Student: What is the target, and where does the binder sit?

Tutor: It is a DUF721 domain-containing protein from a Cytophagales bacterium, possibly just one domain of it. The site is a largely hydrophobic helical surface with a loop at one end. Every structure and every binding outcome we discuss is a computational prediction, not a measurement.

Student: The target sequence is MAFGRNSKPTYRKSVAVTAGDAIAELLKLYQLEGKFNETFVVANWEKIMGKTISSRTEKIFFKDKLMFLKLSSSPLKKDMMLSKQTIIDLINKEAGAKVVEDVVFL

The starting design, a 70-residue minibinder, is SNMSEIIEELLIKILIIFKQLKKLDEDKEEIIKAFVKSVKENKDDPEAVVTILKSFVDFLEDIREKEKKQ

In silico complex, binder last:
């Protein structure tokens, strides 16, 4: 006859913590991962979307994983609306996180 | 509150500068880990955290500036 067993954690000594890992712990502690991701998308907008889109972008801001995007070109706006999901996937891939769930064209 | 906003701004700045650095030797990595440990140890004292984070930014900015000269 055996009683139920308690598993005890013994060791967590398999991977050295990098400076990057340590800084990421701070972002999690202060719940800033989302704000950083949004800042990254804005700071790298031209790199992500290219010059044609970036030069015609008047405003970008975020609310609750919605990205609000104002463009100076109506034909570009229509093209991007038709490709909305591809654009969302590209932004999230480049950010390495699900930053954007939907885009609202202003 | 003012302290909470300052802490958030400093942390985001730290990560941005850190991602701009090209190389870190072992000594600088250990100093960065020590800054992180100090912030965690003082998390309940916002003034202490701000002081530590300002020093952390200064340290990273110095590394970045030295990389630009070479």
């Amino acid at each position: 006859m055996a009683f139920g067993r308690n598993s005890k954690p013994t060791y967590r000594k398999s991977v050295a913590v990098t400076a990057g890992d340590a800084i990421a712990e701070l972002l999690k502690l202060y719940q800033l991962e989302g704000k950083f991701n949004e800042t990254f998308v804005v700071a790298n907008w031209e790199k992500i979307m290219g010059k044609t889109i970036s030069s015609r972008t008047e405003k970008i801001f975020f609310k609750d994983k919605l990205m609000f995007l104002k463009l100076s070109s109506s034909p570009l706006k229509k093209d991007m609306m038709l490709s909305k999901q591809t654009i969302i996937d590209l932004i999230n891939k480049e950010a390495g996180a699900k930053v954007v769930e939907d885009v609202v064209f202003l | 509150s003012n302290m909470s906003e300052i802490i958030e701004e400093l942390l985001i700045k730290i990560l941005i500068i850190f991602k701009q650095l090209k190389k870190l030797d072992e000594d600088k990595e250990e100093i960065i880990k020590a800054f992180v440990k100090s912030v965690k140890e003082n998390k309940d004292d916002p003034e202490a955290v701000v002081t530590i984070l300002k020093s952390f930014v200064d340290f990273l900015e110095d590394i970045r500036e030295k990389e630009k000269k070479q």

How do they meet?

Tutor: The binder's first helix lies along target I23, L26, L27, Y30, L32 and F36, while its second covers target V17, T18, A19, A22 and L26. Binder E8 and K40 form salt bridges with target K35 and E25, respectively. Each step makes substitutions in the binder and is compared with the template, the best design so far.

Student: We begin with L15M. The leucine rests against target I23, L27 and F36.

Tutor: The modelled interaction gets much stronger, and this becomes the template. Methionine keeps those partners and adds target A24, while binder I12 gains contact with target F36. The longer, unbranched side chain probably fits this hydrophobic patch more closely.

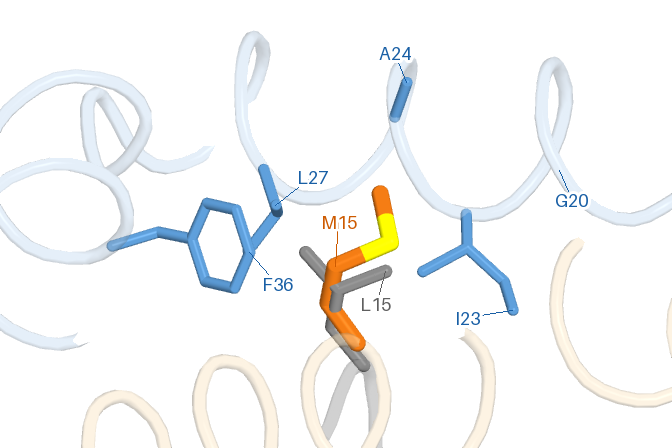
L15M beside target I23, A24, L27 and F36, with the old side chain gray, the new one orange and target residues blue. Throughout, dashed lines are the polar contacts of just the one model drawn; a bond that most other predictions lack is treated as absent in the text.

Student: What about I14A+I16N+E29D+K43R? In that order, the old residues touch target I23, F36, A19 and L29.

Tutor: The modelled interaction weakens, so the template stays. Binder D29 and R43 make backbone hydrogen bonds to target A19 and L29, but A14 loses target I23, and binder I12 loses target F36 and T39. Lost hydrophobic contact may outweigh the new bonds.

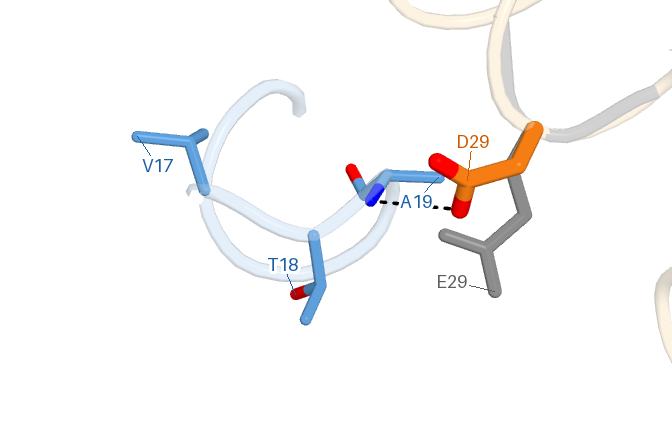
E29D near target V17, T18 and A19, with the old binder laid onto the new pose.

Student: Next is I12F+V36A+S38A+K43V. Binder I12 meets target K35, F36 and T39; V36 meets target A22, I23 and L26; K43 meets target L29; and S38 has no regular partner.

Tutor: The modelled interaction hardly changes, and we keep the template. Binder F12 trades target T39 for L27 and L32, while binder A36 loses target I23 and binder L11 loses target L32. Gains and losses may cancel.

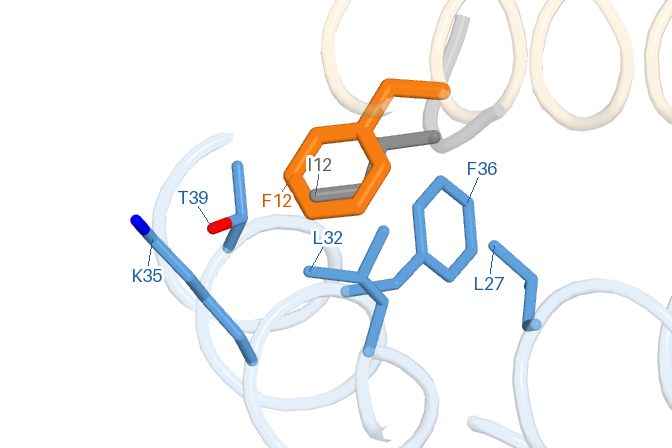
I12F among target L27, L32, K35, F36 and T39.

Student: And F18Y+S38A+K43V+F56I? Binder F18 lies against target A19, G20 and I23, F56 against target I23, and K43 against target L29, with S38 making no lasting contact.

Tutor: This strengthens the modelled interaction, and all four substitutions enter the template. Tyrosine keeps the ring's contacts and adds a hydrogen bond to the backbone of target G20. Binder V43 only grazes the target, and I56 loses contact. The new bond is a plausible cause, but it isn't isolated here.

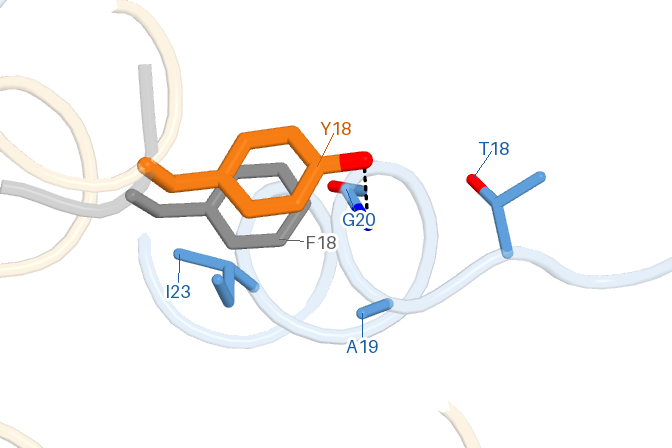
F18Y beside target T18, A19, G20 and I23.

Student: What does I56M do? That isoleucine, on the third helix, has no stable contact with the target.

Tutor: It leaves the modelled interaction about the same and is not kept. Methionine reaches target I23, but other binder residues already cover it, which may be why this adds little.

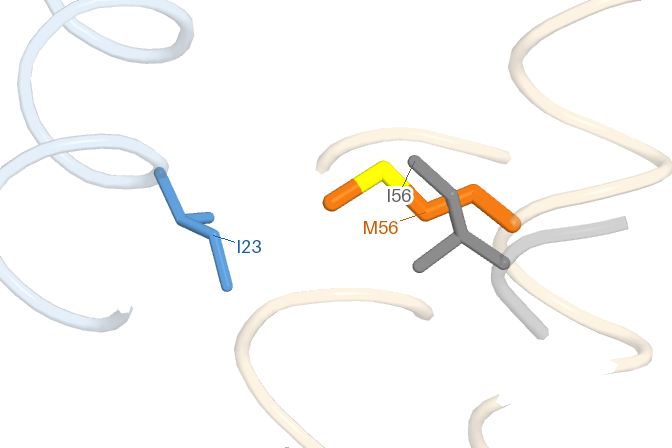
I56M near target I23.

Student: Then Y18L, replacing the ring that touches target A19, G20 and I23 and bonds to the G20 backbone?

Tutor: The modelled interaction gets weaker, so tyrosine stays. Leucine retains target A19 and I23 but loses G20 altogether. Glycine has no side chain to shield its backbone, which probably suits a flat ring carrying a hydroxyl.

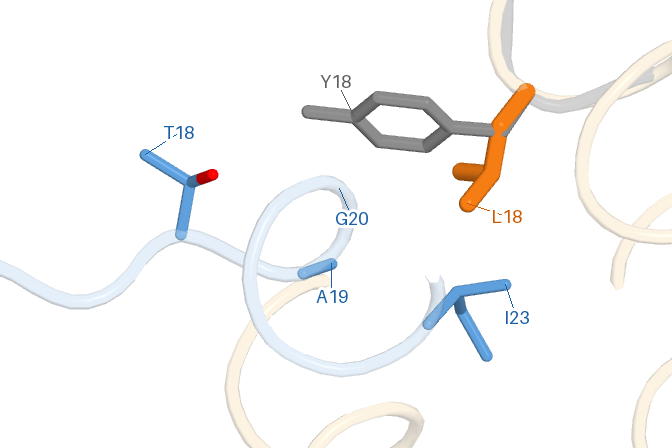
Y18L beside target T18, A19, G20 and I23.

Student: Consider E8D+L11Y+I12P+I16A. Binder E8 pairs with target K35, L11 touches target L26, Y30 and L32, and I12 and I16 share target F36 and T39.

Tutor: The modelled interaction is far weaker, and the variant is dropped. It has no reliable placement, so its contacts can't be read. Proline may disrupt the first helix, and tyrosine may crowd the interface.

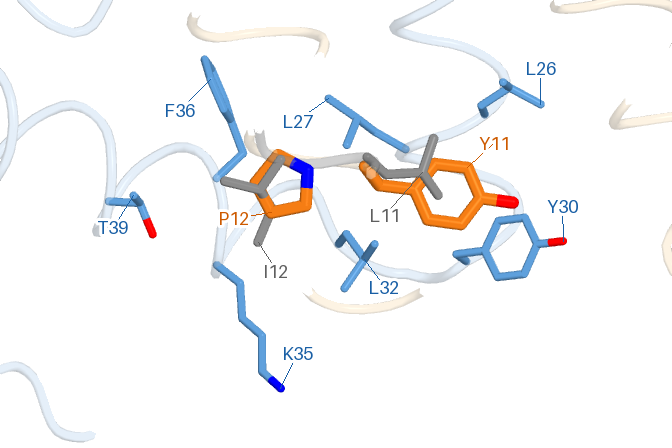
L11Y+I12P near target L26, Y30, L32 and F36, with the variant laid onto the earlier pose.

Student: How about K33V? The lysine bonds to the backbone of target V17 and leans on T18.

Tutor: There is no real change in the modelled interaction, or any in the template. Valine only brushes that region, and a salt bridge appears between binder E26 and target R12. The backbone bond seems dispensable, though the bridge may compensate.

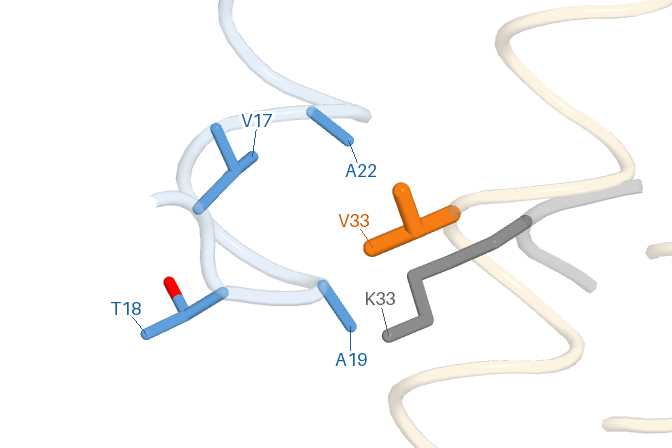
K33V near target V17, T18, A19 and A22.

Student: And I16F, where the isoleucine touches target F36 and T39?

Tutor: The modelled interaction holds level, so isoleucine stays. The ring also reaches target F40 and A43, while binder I12 loses target T39. Wider coverage here apparently brings no net benefit.

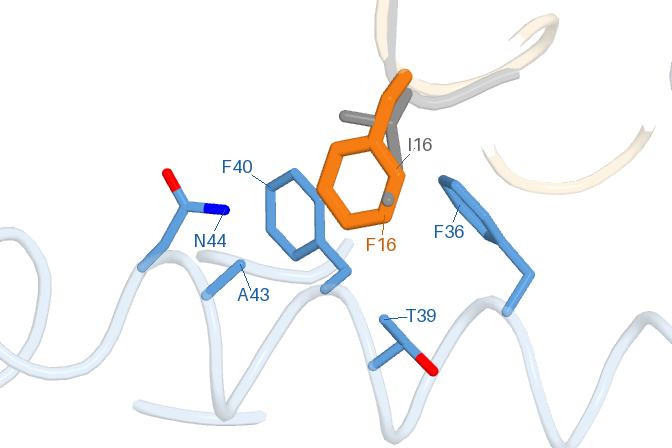
I16F beside target F36, T39, F40 and A43.

Student: Take I12V+M15W+Y18I+E29W. Binder I12 and M15 share target F36, M15 and Y18 share target I23, and Y18 and E29 bond to the backbone of target G20 and A19, respectively.

Tutor: A much weaker modelled interaction results, and nothing is kept. The binder has no dependable pose. Tryptophan may be too bulky for methionine's place, and isoleucine lacks tyrosine's hydroxyl, but the causes can't be separated.

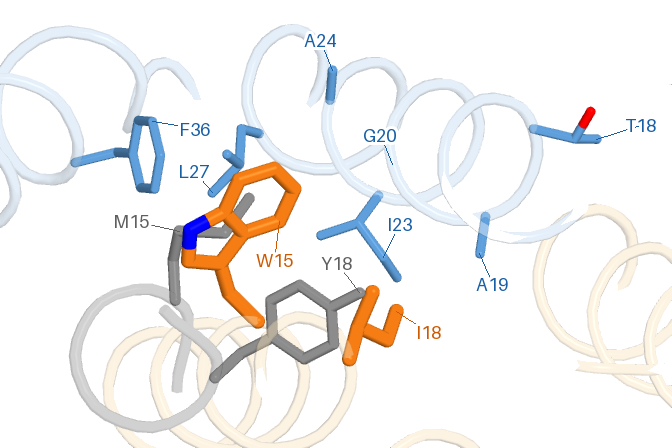
M15W+Y18I near target G20, I23, A24, L27 and F36.

Student: What of I12V+I16W+K33N+K40I? The isoleucines touch target F36 and T39, K33 bonds to target V17, and K40 pairs with target E25.

Tutor: Here the modelled interaction weakens sharply, and the template stands. No trustworthy complex emerges to explain it. Losing the salt bridge or forcing in a tryptophan could contribute.

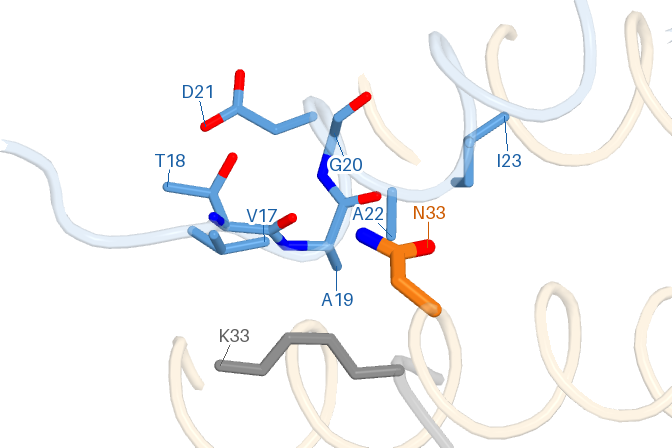
K33N near target V17, T18 and A22, with the variant laid onto the earlier pose.

Student: Now M15L+K19G+L24F+K40Q. Binder M15 touches target I23, A24, L27 and F36; K19 lies on target F36 and F40; L24 grazes target A19; and K40 pairs with target E25.

Tutor: The modelled interaction gets far weaker, so we discard these. Binder F24 settles against target A19, but L15 loses target A24, G19 loses contact, and Q40 offers a hydrogen bond in place of the salt bridge. Undoing the first step probably hurts, and glycine may also loosen the helix.

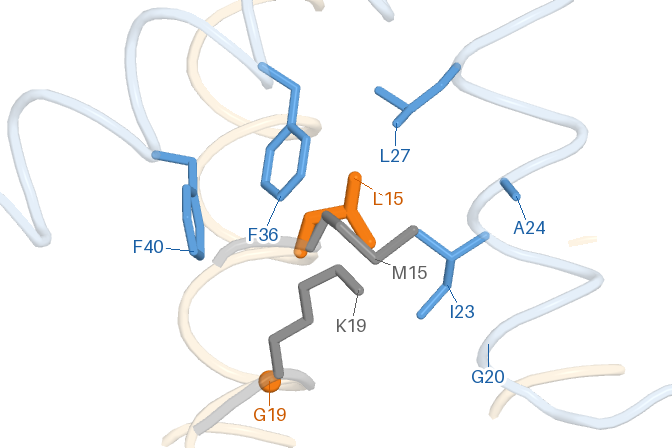
M15L+K19G beside target I23, A24, L27, F36 and F40.

Student: And I7L+M15Q+K19V+V36A? Binder I7 touches target Y30, V36 touches target A22, I23 and L26, and M15 and K19 have the partners just named.

Tutor: Again the modelled interaction is much weaker, and the template is unchanged. Binder L7 keeps target Y30, but Q15 misses target A24, A36 misses target I23, and V19 makes no lasting contact. Glutamine resembles methionine in length, yet its polar amide probably suits the hydrophobic patch poorly.

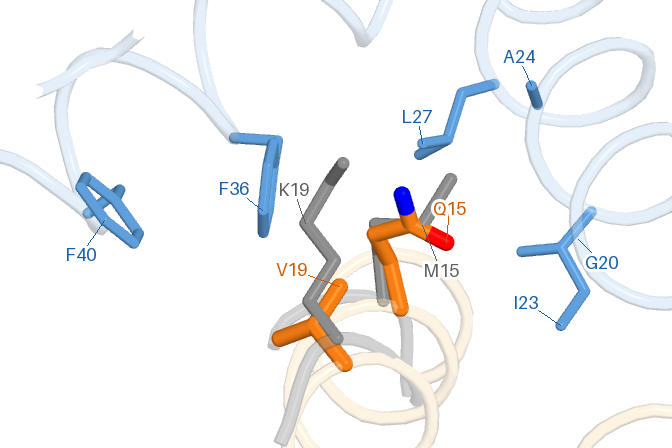
M15Q+K19V beside target I23, A24, L27, F36 and F40.

Student: Next comes E8N+L11T+I14P+K33Y. The old residues contact target K35, L26, I23 and V17, respectively, among others.

Tutor: The modelled interaction weakens greatly, and we pass over the variant. Its placement is too uncertain to interpret. A mid-helix proline, a lost charge and a smaller, more polar residue at binder position 11 are all suspects.

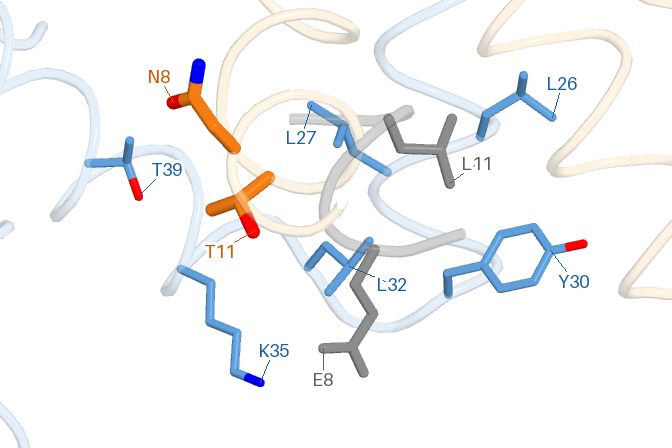
L11T+E8N near target L26, Y30, L32 and K35, with the variant laid onto the earlier pose.

Student: What about I12F+I16N+E29T+E30M? The isoleucines touch target F36 and T39, I12 also meets target K35, E29 bonds to target A19, and E30 has no regular partner.

Tutor: The modelled interaction gets stronger, giving a new template. Binder F12 spans target L27, L32, K35 and F36, N16 keeps target F36, T29 rests on target A19, and M30 makes no stable contact. Binder K19 gains a hydrogen bond to the backbone of target A95. The ring's reach may help, but I12F and I16N each appeared earlier in variants that did not improve, so the credit belongs to the combination.

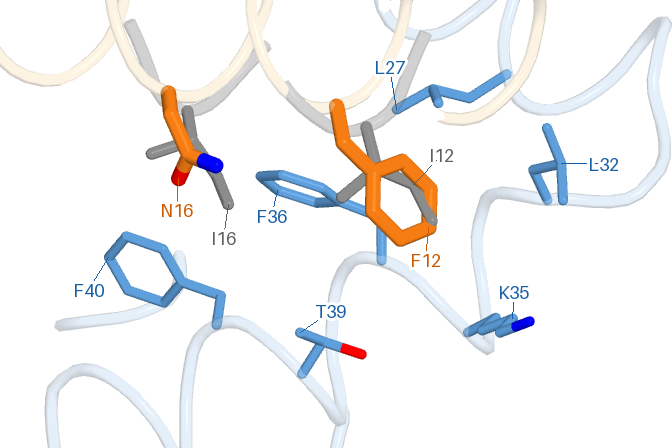
I12F+I16N beside target L27, L32, K35, F36 and T39.

Student: Then E8Y+N16Y+K19P+L53I? Binder E8 pairs with target K35, N16 touches target F36, K19 contacts target F36, F40 and A95, and L53 skims target L26.

Tutor: That makes the modelled interaction far weaker, and none of it is adopted. Binder Y8 bonds to the backbone of target Y30, but the salt bridge goes. Binder Y16 and P19 lose contact, and F12 loses target L27, K35 and F36. Proline may distort this end of the helix.

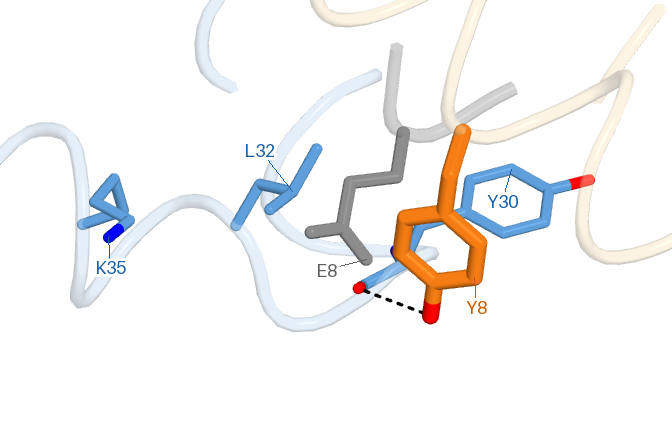
E8Y beside target Y30, L32 and K35.

Student: And L11Y alone? The leucine lies against target L26 and Y30.

Tutor: The modelled interaction becomes much weaker, so leucine stays. No convincing pose is found, which suggests this spot cannot accommodate a large ring with a polar tip. This substitution could also have been enough to spoil the earlier variant containing it.

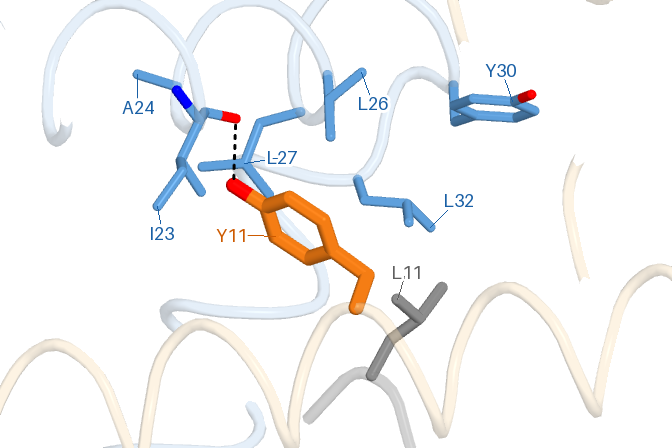
L11Y near target L26, L27, Y30 and L32.

Student: What does K33Y do? The lysine touches target V17 and bonds to its backbone.

Tutor: The modelled interaction is essentially unchanged, and the template keeps lysine. Tyrosine preserves those contacts and adds target A22. Together with the valine result, this suggests a tolerant position.

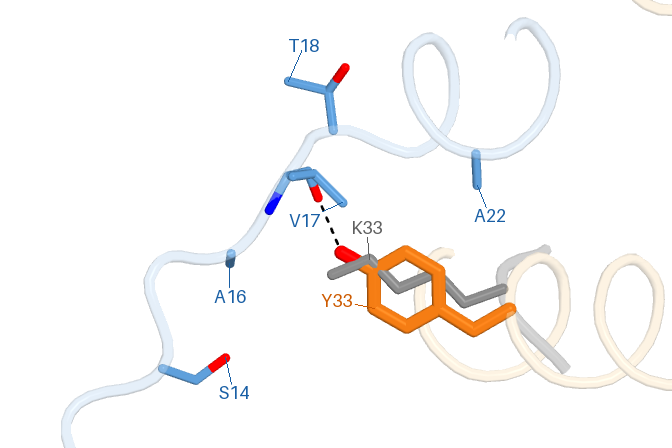
K33Y near target V17, T18 and A22.

Student: Which design is best overall?

Tutor: The one carrying I12F+L15M+I16N+F18Y+E29T+E30M+S38A+K43V+F56I. Its modelled interaction is far stronger than the starting design's, and its interface is confidently predicted.

Its sequence is SNMSEIIEELLFKIMNIYKQLKKLDEDKTMIIKAFVKAVKENVDDPEAVVTILKSIVDFLEDIREKEKKQ

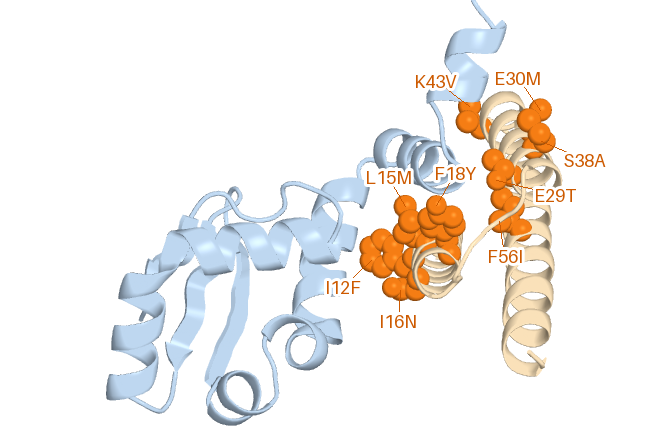
The final complex, with the target pale blue, the binder pale orange and side chains that differ from the start as orange spheres.

Student: So what does this target want from a binder?

Tutor: The predictions favor an intact first helix with well-fitted hydrophobic side chains. The clearest preferences are for binder methionine at 15 against target I23, A24, L27 and F36, tyrosine at 18 bonding to target G20, and leucine at 11 against target L26 and Y30.

With less direct evidence, they favor binder F12 across target L27, L32 and F36, I14 on target I23, and a long K19 over target F36 and F40. Binder E8 and K40 supply charges for target K35 and E25, while I32, V36 and V39 give nonpolar cover from the second helix. Binder positions 16, 33 and 56 tolerate some variety, and extra contacts there bring no predicted gain on their own.

The predictions argue against tyrosine at binder position 11 and leucine at 15 or 18. Prolines in the first helix, bulky or polar residues at 15 and loss of the salt bridges also look unfavorable, though those appear only alongside other substitutions.